The target is a transcription regulator PadR N-terminal domain-containing protein: MYFEGSELMNSQLKKGMLEYCVLATLRTSDSYGYQIIKDTSGVIDLSDSTLYPILKRLEKQEAIESYSVEHNGRLRKYYHLTETGLADIQGFLDDWQQVMTVYDYIKGAN

The starting antibody Fv, with heavy (HC) and light (LC) chains each numbered sequentially: VH: QVQLVQSGAEVKKPGASVKVSCKAFGYTSTNPLIHWVRQAPGQGLEWVGWILMNKGQTRYAQKFQGRVTMTRDTSISTAYMELSRLRSDDTAVYYCARPDKSAGPASSSWGQGTMVTVSS VL: DIQMTQSPSSVSASVGDRVTIACQASQYIYGHLNWYQQRPGKAPQLLIYKASLLKSGVPSRFSGSGSGTDFTLTINSLQPEDFATYYCQQSLELRRTFGGGTKLEIK

This is the structural model for those sequences.
Amino acid sequence: MYFEGSELMNSQLKKGMLEYCVLATLRTSDSYGYQIIKDTSGVIDLSDSTLYPILKRLEKQEAIESYSVEHNGRLRKYYHLTETGLADIQGFLDDWQQVMTVYDYIKGAN
Amino acid sequence: QVQLVQSGAEVKKPGASVKVSCKAFGYTSTNPLIHWVRQAPGQGLEWVGWILMNKGQTRYAQKFQGRVTMTRDTSISTAYMELSRLRSDDTAVYYCARPDKSAGPASSSWGQGTMVTVSS
Amino acid sequence: DIQMTQSPSSVSASVGDRVTIACQASQYIYGHLNWYQQRPGKAPQLLIYKASLLKSGVPSRFSGSGSGTDFTLTINSLQPEDFATYYCQQSLELRRTFGGGTKLEIK
Repeated sequence: MYFEGSELMNSQLKKGMLEYCVLATLRTSDSYGYQIIKDTSGVIDLSDSTLYPILKRLEKQEAIESYSVEHNGRLRKYYHLTETGLADIQGFLDDWQQVMTVYDYIKGAN
Repeated sequence: QVQLVQSGAEVKKPGASVKVSCKAFGYTSTNPLIHWVRQAPGQGLEWVGWILMNKGQTRYAQKFQGRVTMTRDTSISTAYMELSRLRSDDTAVYYCARPDKSAGPASSSWGQGTMVTVSS
Repeated sequence: DIQMTQSPSSVSASVGDRVTIACQASQYIYGHLNWYQQRPGKAPQLLIYKASLLKSGVPSRFSGSGSGTDFTLTINSLQPEDFATYYCQQSLELRRTFGGGTKLEIK
């Protein structure tokens, strides 16, 4: 599913949603870069160049944490959702009703 | 290891309010989240709500919505839970609890509990 | 809310016995299940997180298993200090919910 056809704040709305989509992939289990891109592909297209700045920002905000796991002699960087990140998701979902109200107003105002 | 120390026991009449404090000592993360959990005598654990210390964001269990207020003072690493319009079935031990990084989101640190007794 | 159903509500057992306690979630919680022990007059203490990981310092006679909706806490070779009440808790959502508890009593 693409967020196409939005005429209001297209770029800013999309940027906000990308971060929450990334957080949502971590809600069920820890993950790593390639897997996050794969898990979000049904909703949002992410590239490495888009994903890793998001992960860096989320880590700085303490919404996620990273750690390395040895896998077949190589280190793979995993990400873990913190309680702050969970709170951020909850805040987004709680406020979604207001977002839909604004959407409906815009849609009906012609 | 984080240590959580709560304020002392309270005895209240129905209709009054109570404010319980929970002060953190030792290592604290920059983004602590504090859960409040209560336990009536002989009963199980009941989640009351949470507060995010750095942002002040809160969420409450539905049954307490409108009667509970959680606040914090980050300068003294203290969380507060205030419960208003008390009734006898609010008699319980009230705990604060928080995760630490070693156990993920699980509540690995608990305060000693604050007994709140509501009697006429 | 995610409902947590814990069974049995109480168990009588002897030192040295093996005890299992079940916890069922009303919806899929993956592995986001924690176990707490509460001794009389004390605050709860974390035993197991993420369904199966022992908190540092918890004896190896405690183990947790399960994923999805069905979870089990097992205590092998009960010791006198294990007679307490045990609670499961889902942590998939910040709105935590607890099981009703299982009181483990000496036979």

All structures and effects on binding here are computed estimates, with none tested by experiment.

Round 1 makes LC L92V in CDR-L3, which is predicted to be damaging. The leucine only grazes target R27 and L86, yet with valine the model cannot place the binder reliably. The starting design remains the incumbent, the best so far and the base for each new mutation.

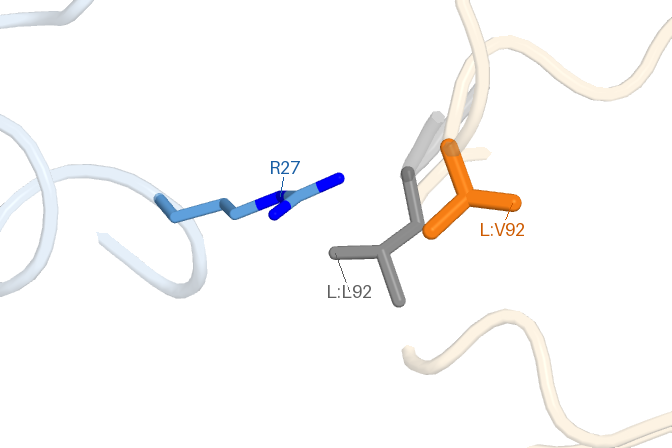
LC L92V near target R27, with the old side chain gray, the new one orange and target residues blue. Only one of the repeated predictions is pictured each time, with dashes for its possible hydrogen bonds; some don't hold up in repeat predictions, and the text doesn't count them.

In round 2, HC N31T in CDR-H1 is computed to be unfavorable. The asparagine has a backbone hydrogen bond to target E62 and rests against T84. Threonine yields no dependable complex, perhaps because its branching near the backbone disturbs that fit.

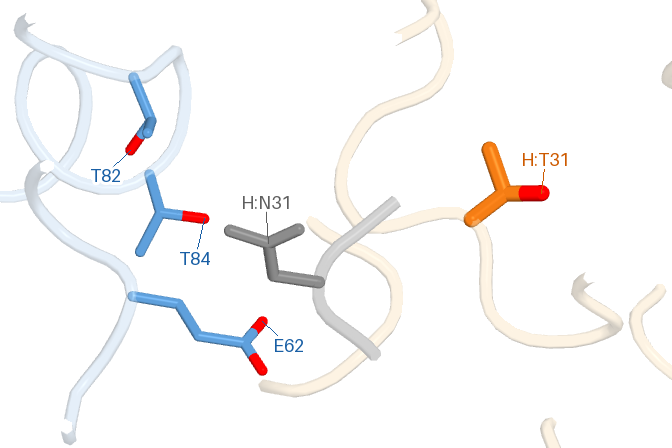
HC N31T laid onto the earlier design's pose, with target E62, T82 and T84.

Round 3 combines HC L33H, LC H32I and LC L92E, and the variant is less likely to bind, by the model. In the incumbent, HC L33 lies against target E83, while LC H32 in CDR-L1 hydrogen-bonds to the backbone of target R27 and T28, which an isoleucine side chain cannot do. The new arrangement is uncertain, and no single mutation can be blamed.

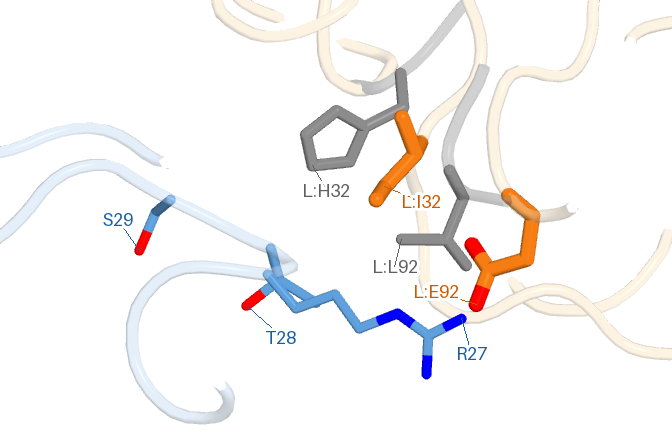
LC H32I and LC L92E with target R27, T28 and S29.

Round 4 tries LC L92I, predicted to be deleterious. Leucine's light contact with target R27 and L86 again gives way to an unresolved complex. Isoleucine and valine both branch near the backbone, so shape may matter here beyond hydrophobicity.

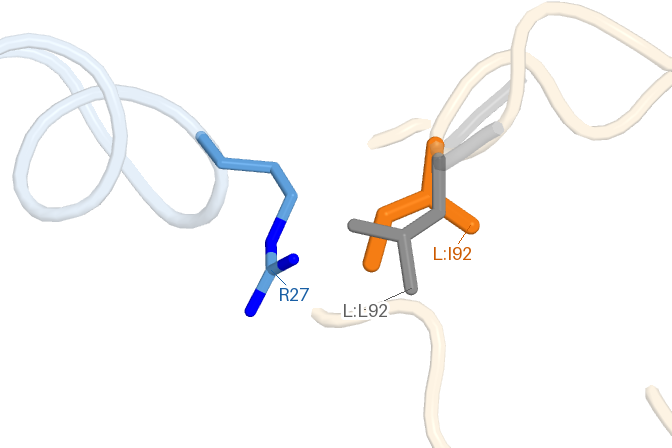
LC L92I beside target R27.

HC R59Y, in round 5, is computed to be unfavorable. This CDR-H2 arginine forms a salt bridge with D94 on a target helix. Tyrosine has no positive charge to offer, a plausible reason why the model finds no convincing placement.

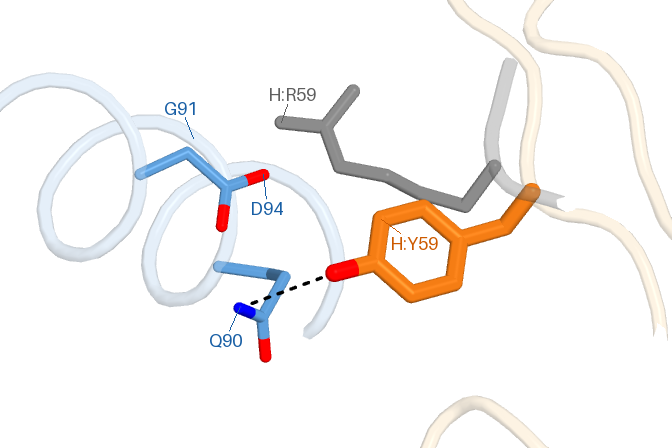
HC R59Y with target Q90, G91 and D94.

Round 6 brings HC P99G, LC Y30F and LC L94E, together predicted to be damaging. The incumbent sets HC P99 against target E83, LC Y30 against target T28, and LC L94 against target E83, L86 and A87. Glutamate may suit that acidic and nonpolar patch poorly, but its effect is not isolated and the variant's contacts are unreliable.

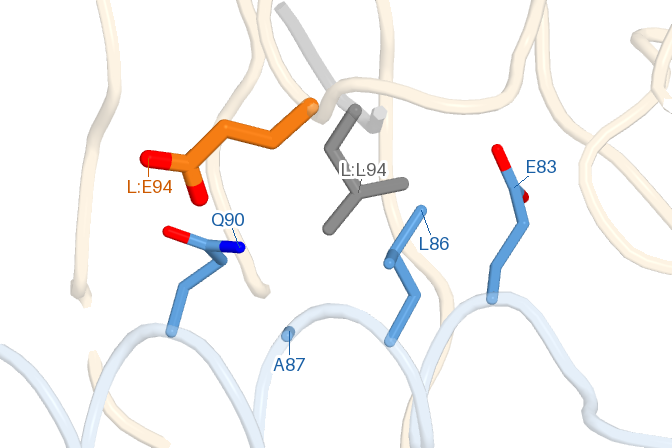
LC L94E with target E83, L86, A87 and Q90.

In round 7, LC Y30H is predicted to be tolerated. Histidine leans on target T28 as tyrosine does, suggesting that either flat ring serves at this CDR-L1 position. With no clear gain, the incumbent keeps tyrosine.

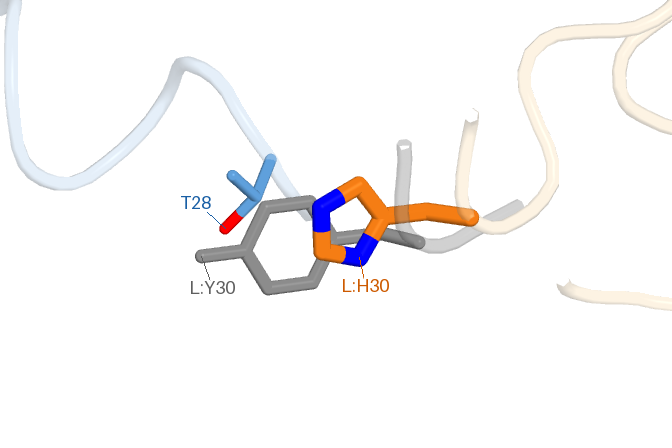
LC Y30H beside target T28.

With LC E93Y, the round 8 variant is less likely to bind, by the model. The CDR-L3 glutamate only brushes target R27, and the tyrosine variant cannot be positioned with confidence. Lost charge attraction is possible, but so faint a contact explains little.

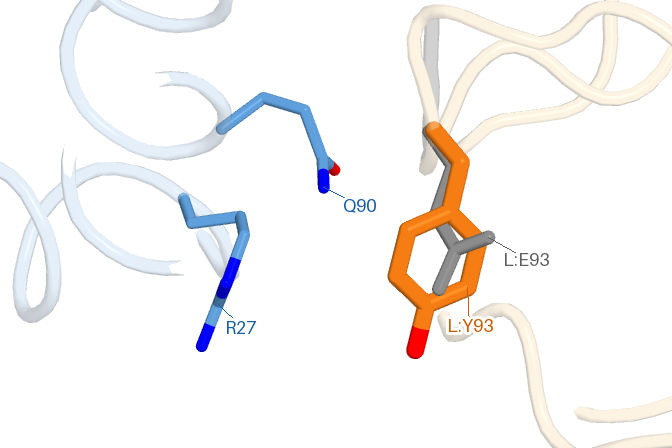
LC E93Y with target R27 and Q90.

Round 9 makes HC P32Y in CDR-H1, which is predicted to be advantageous. Proline has no consistent contact with the target, whereas tyrosine just reaches target T84, and neighboring HC N31 gains a hydrogen bond to the backbone of target Q61. The benefit may be indirect, with the loop settling differently once free of proline. This variant becomes the incumbent.

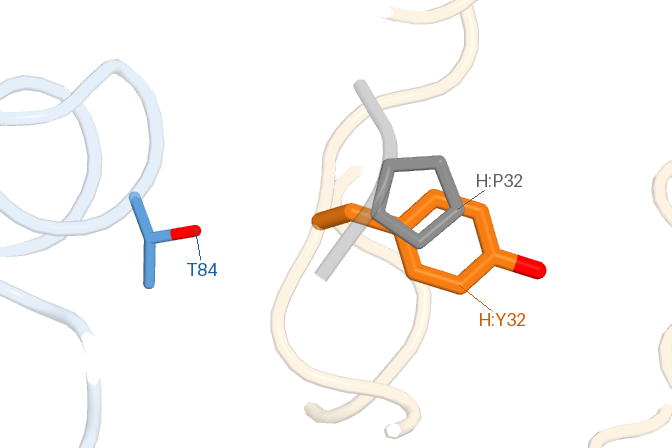
HC P32Y beside target T84.

In round 10, LC Y30Q is predicted to be deleterious. It removes the ring that lies against target T28, and no trustworthy complex emerges. Since histidine is tolerated here, a flat packing surface seems to count for more than a polar group.

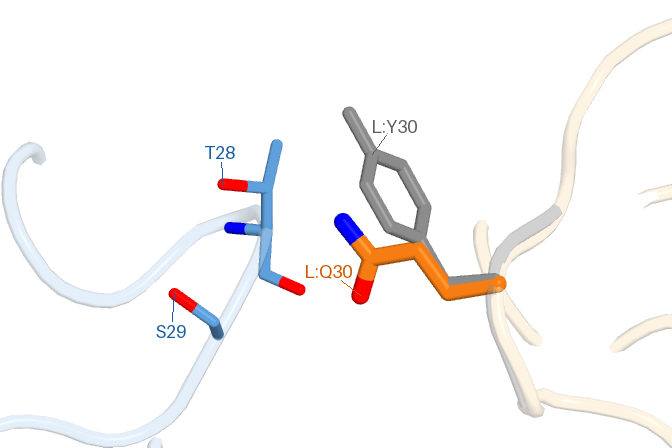
LC Y30Q laid onto the earlier design's pose, with target T28 and S29.

HC P105R, in round 11, is computed to be strongly favorable. The CDR-H3 proline contacts target E83. Arginine stretches along target T82, E83 and L86 and hydrogen-bonds to the R27 backbone, while LC K50 gains packing and a hydrogen bond with target H80. A long side chain ending in hydrogen-bond donors probably suits the span between these target helices. The mutation joins HC P32Y in the incumbent.

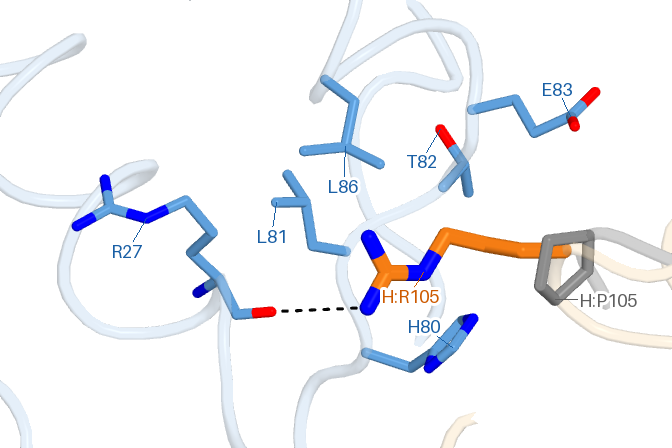
HC P105R with target R27, H80, L81, T82, E83 and L86.

Round 12 combines HC L33I, HC K101H and LC L92Y, a set predicted to be damaging. HC I33 keeps the contact with target E83. HC K101, by now resting on target E62, gives way to a histidine that touches and hydrogen-bonds to target E65. LC Y92 sits more firmly on target T28, while LC K50 loses its packing against target H80. These mixed changes do not clearly explain the decline.

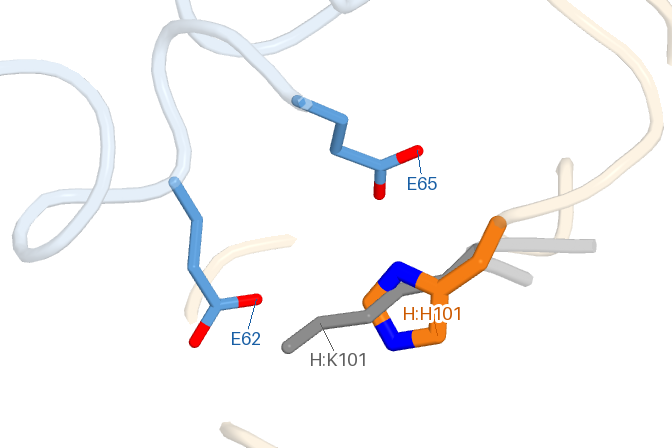
HC K101H with target E62 and E65.

In round 13, LC K50N in CDR-L2 is predicted to be neutral. Lysine makes a salt bridge with target D30 and both packs against and hydrogen-bonds to H80, whereas asparagine holds no lasting contact. Those interactions apparently add little overall, perhaps because water competes for them. The incumbent retains lysine.

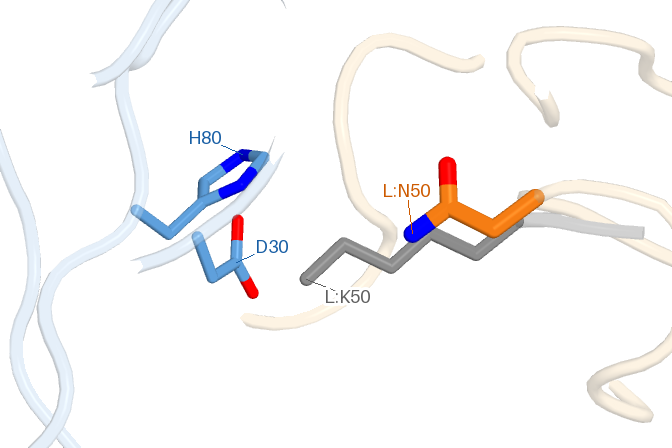
LC K50N with target D30 and H80.

Round 14 introduces HC L33R, HC P99Y and LC R96H, and the variant is far less likely to bind, by the model. All the replaced residues press against target E83, and LC R96 also forms a salt bridge with it. No reliable binding geometry remains. Crowding around that glutamate and loss of its charged partner are plausible causes that this round cannot separate.

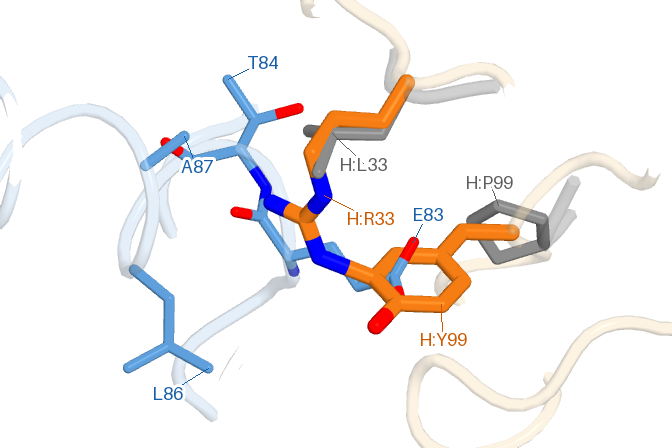
HC L33R and HC P99Y laid onto the earlier design's pose, with target E83, T84, L86 and A87.

Round 15 introduces HC P99R, HC K101N and HC G104Y in CDR-H3, together predicted to be beneficial. HC R99 keeps proline's contact with target E83, adds T82 and forms a salt bridge with E65. HC N101 skims target E65 in place of lysine's contact with E62. Where glycine hardly reaches target H80, HC Y104 covers target H80 and D30 and hydrogen-bonds to the latter.

Elsewhere, HC L33 picks up target T84 and LC K50 lets go of target H80. Added charge pairing and fuller packing may both help, though the credit belongs to the set, which is carried into the incumbent.

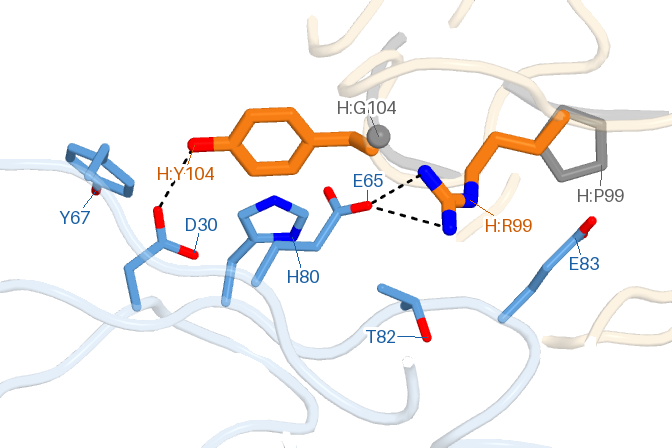
HC P99R and HC G104Y with target D30, E65, Y67, H80, T82 and E83.

In round 16, the combination of HC Q57F, LC Y30S and LC L92E is computed to be unfavorable. HC F57 settles on target G91, where glutamine only skirts the helix. Both LC positions stop packing against target T28, with LC E92 just brushing target L86. Hydrogen bonds also disappear from HC Y104 to target D30, HC R105 to the target L81 backbone, and LC H32 to the target T28 backbone. These losses may outweigh the new packing.

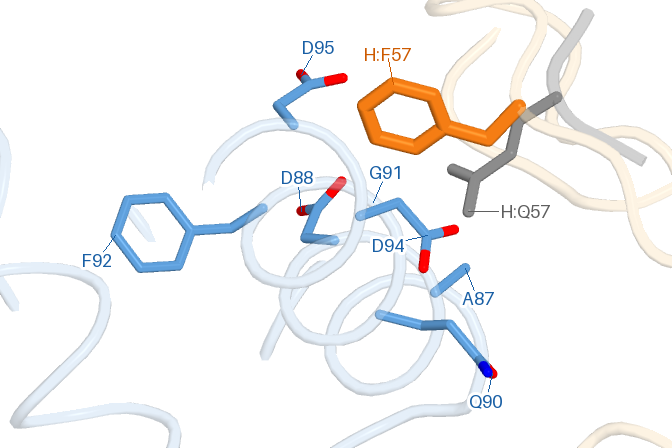
HC Q57F with target A87, Q90, G91 and D94 among the residues drawn.

Round 17 tries HC S29K, LC Y30S and LC R96A, a set predicted to be severely damaging. HC K29 lacks serine's hydrogen bond to target E62, LC S30 scarcely reaches target T28, and LC A96 gives up the salt bridge with target E83. HC L33 also loses target T84. Both of the steepest declines involve replacing LC R96, which suggests that its salt bridge matters, though it is never changed alone.

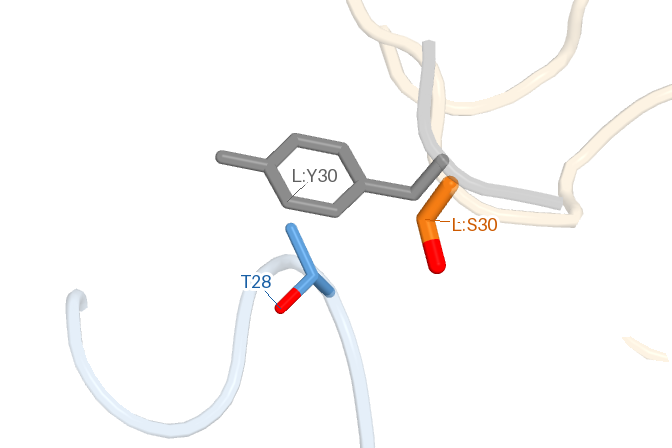
LC Y30S beside target T28, with the old binder laid onto the new pose.

HC Y104V, in round 18, is predicted to be neutral. Valine drops tyrosine's contacts with target D30 but lies against H80 and T82 and gains a backbone-to-backbone hydrogen bond with E83. LC K50 regains its hydrogen bond to target H80. The exchanges appear to balance, and the incumbent keeps tyrosine.

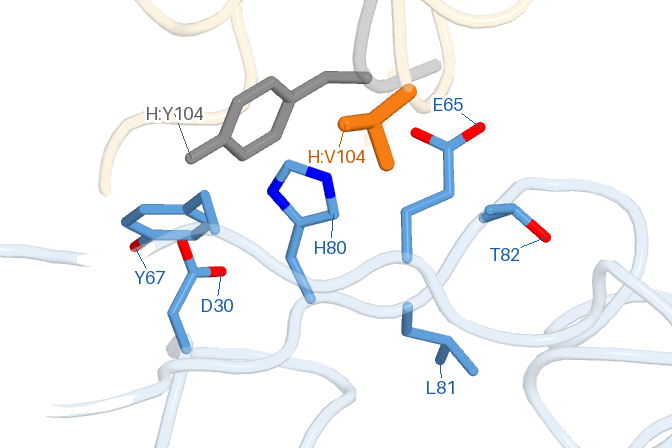
HC Y104V with target D30, E65, Y67, H80, L81 and T82.

The best design overall is the round 15 variant, carrying HC P32Y, P99R, K101N, G104Y and P105R with an unchanged LC. By the model it is far more likely to bind than the start, although its interface is predicted with only moderate confidence.

Its sequence: VH: QVQLVQSGAEVKKPGASVKVSCKAFGYTSTNYLIHWVRQAPGQGLEWVGWILMNKGQTRYAQKFQGRVTMTRDTSISTAYMELSRLRSDDTAVYYCARRDNSAYRASSSWGQGTMVTVSS VL: DIQMTQSPSSVSASVGDRVTIACQASQYIYGHLNWYQQRPGKAPQLLIYKASLLKSGVPSRFSGSGSGTDFTLTINSLQPEDFATYYCQQSLELRRTFGGGTKLEIK

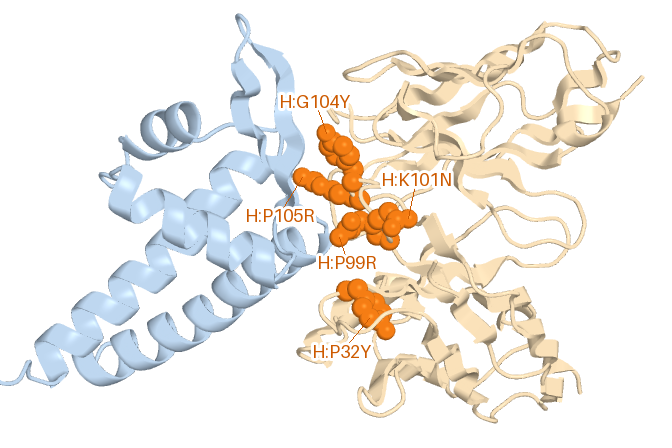
The whole final complex, with the target pale blue, the binder pale orange and side chains that differ from the start as orange spheres.

The predictions favor a binder that grips the target helix from E83 to D94, pairing its acidic residues with positive side chains: LC R96 for target E83, HC K55 for target D88 and HC R59 for target D94. Hydrophobic HC L33, HC W50 and LC L94 cover the patch around target A87. The strongest single-mutation evidence supports a long arginine at HC 105, reaching from this helix to the target R27 backbone.

Around that core, the model prefers tyrosine to proline at HC 32, asparagine at HC 31 beside target Q61 and E62, a ring at LC 30 against target T28, and leucine and glutamate at LC 92 and 93. Arginine at HC 99, facing target E65, is favored as part of a set. HC 104 accepts tyrosine or valine, and LC 50 lysine or asparagine.

The predictions argue against branching near the backbone at HC 31 or LC 92, losing the ring at LC 30, and trading the charge at HC 59 or LC 93 for tyrosine. Less directly, through combined mutations, they also disfavor an acid at LC 94 and removing the arginine at LC 96 that pairs with target E83.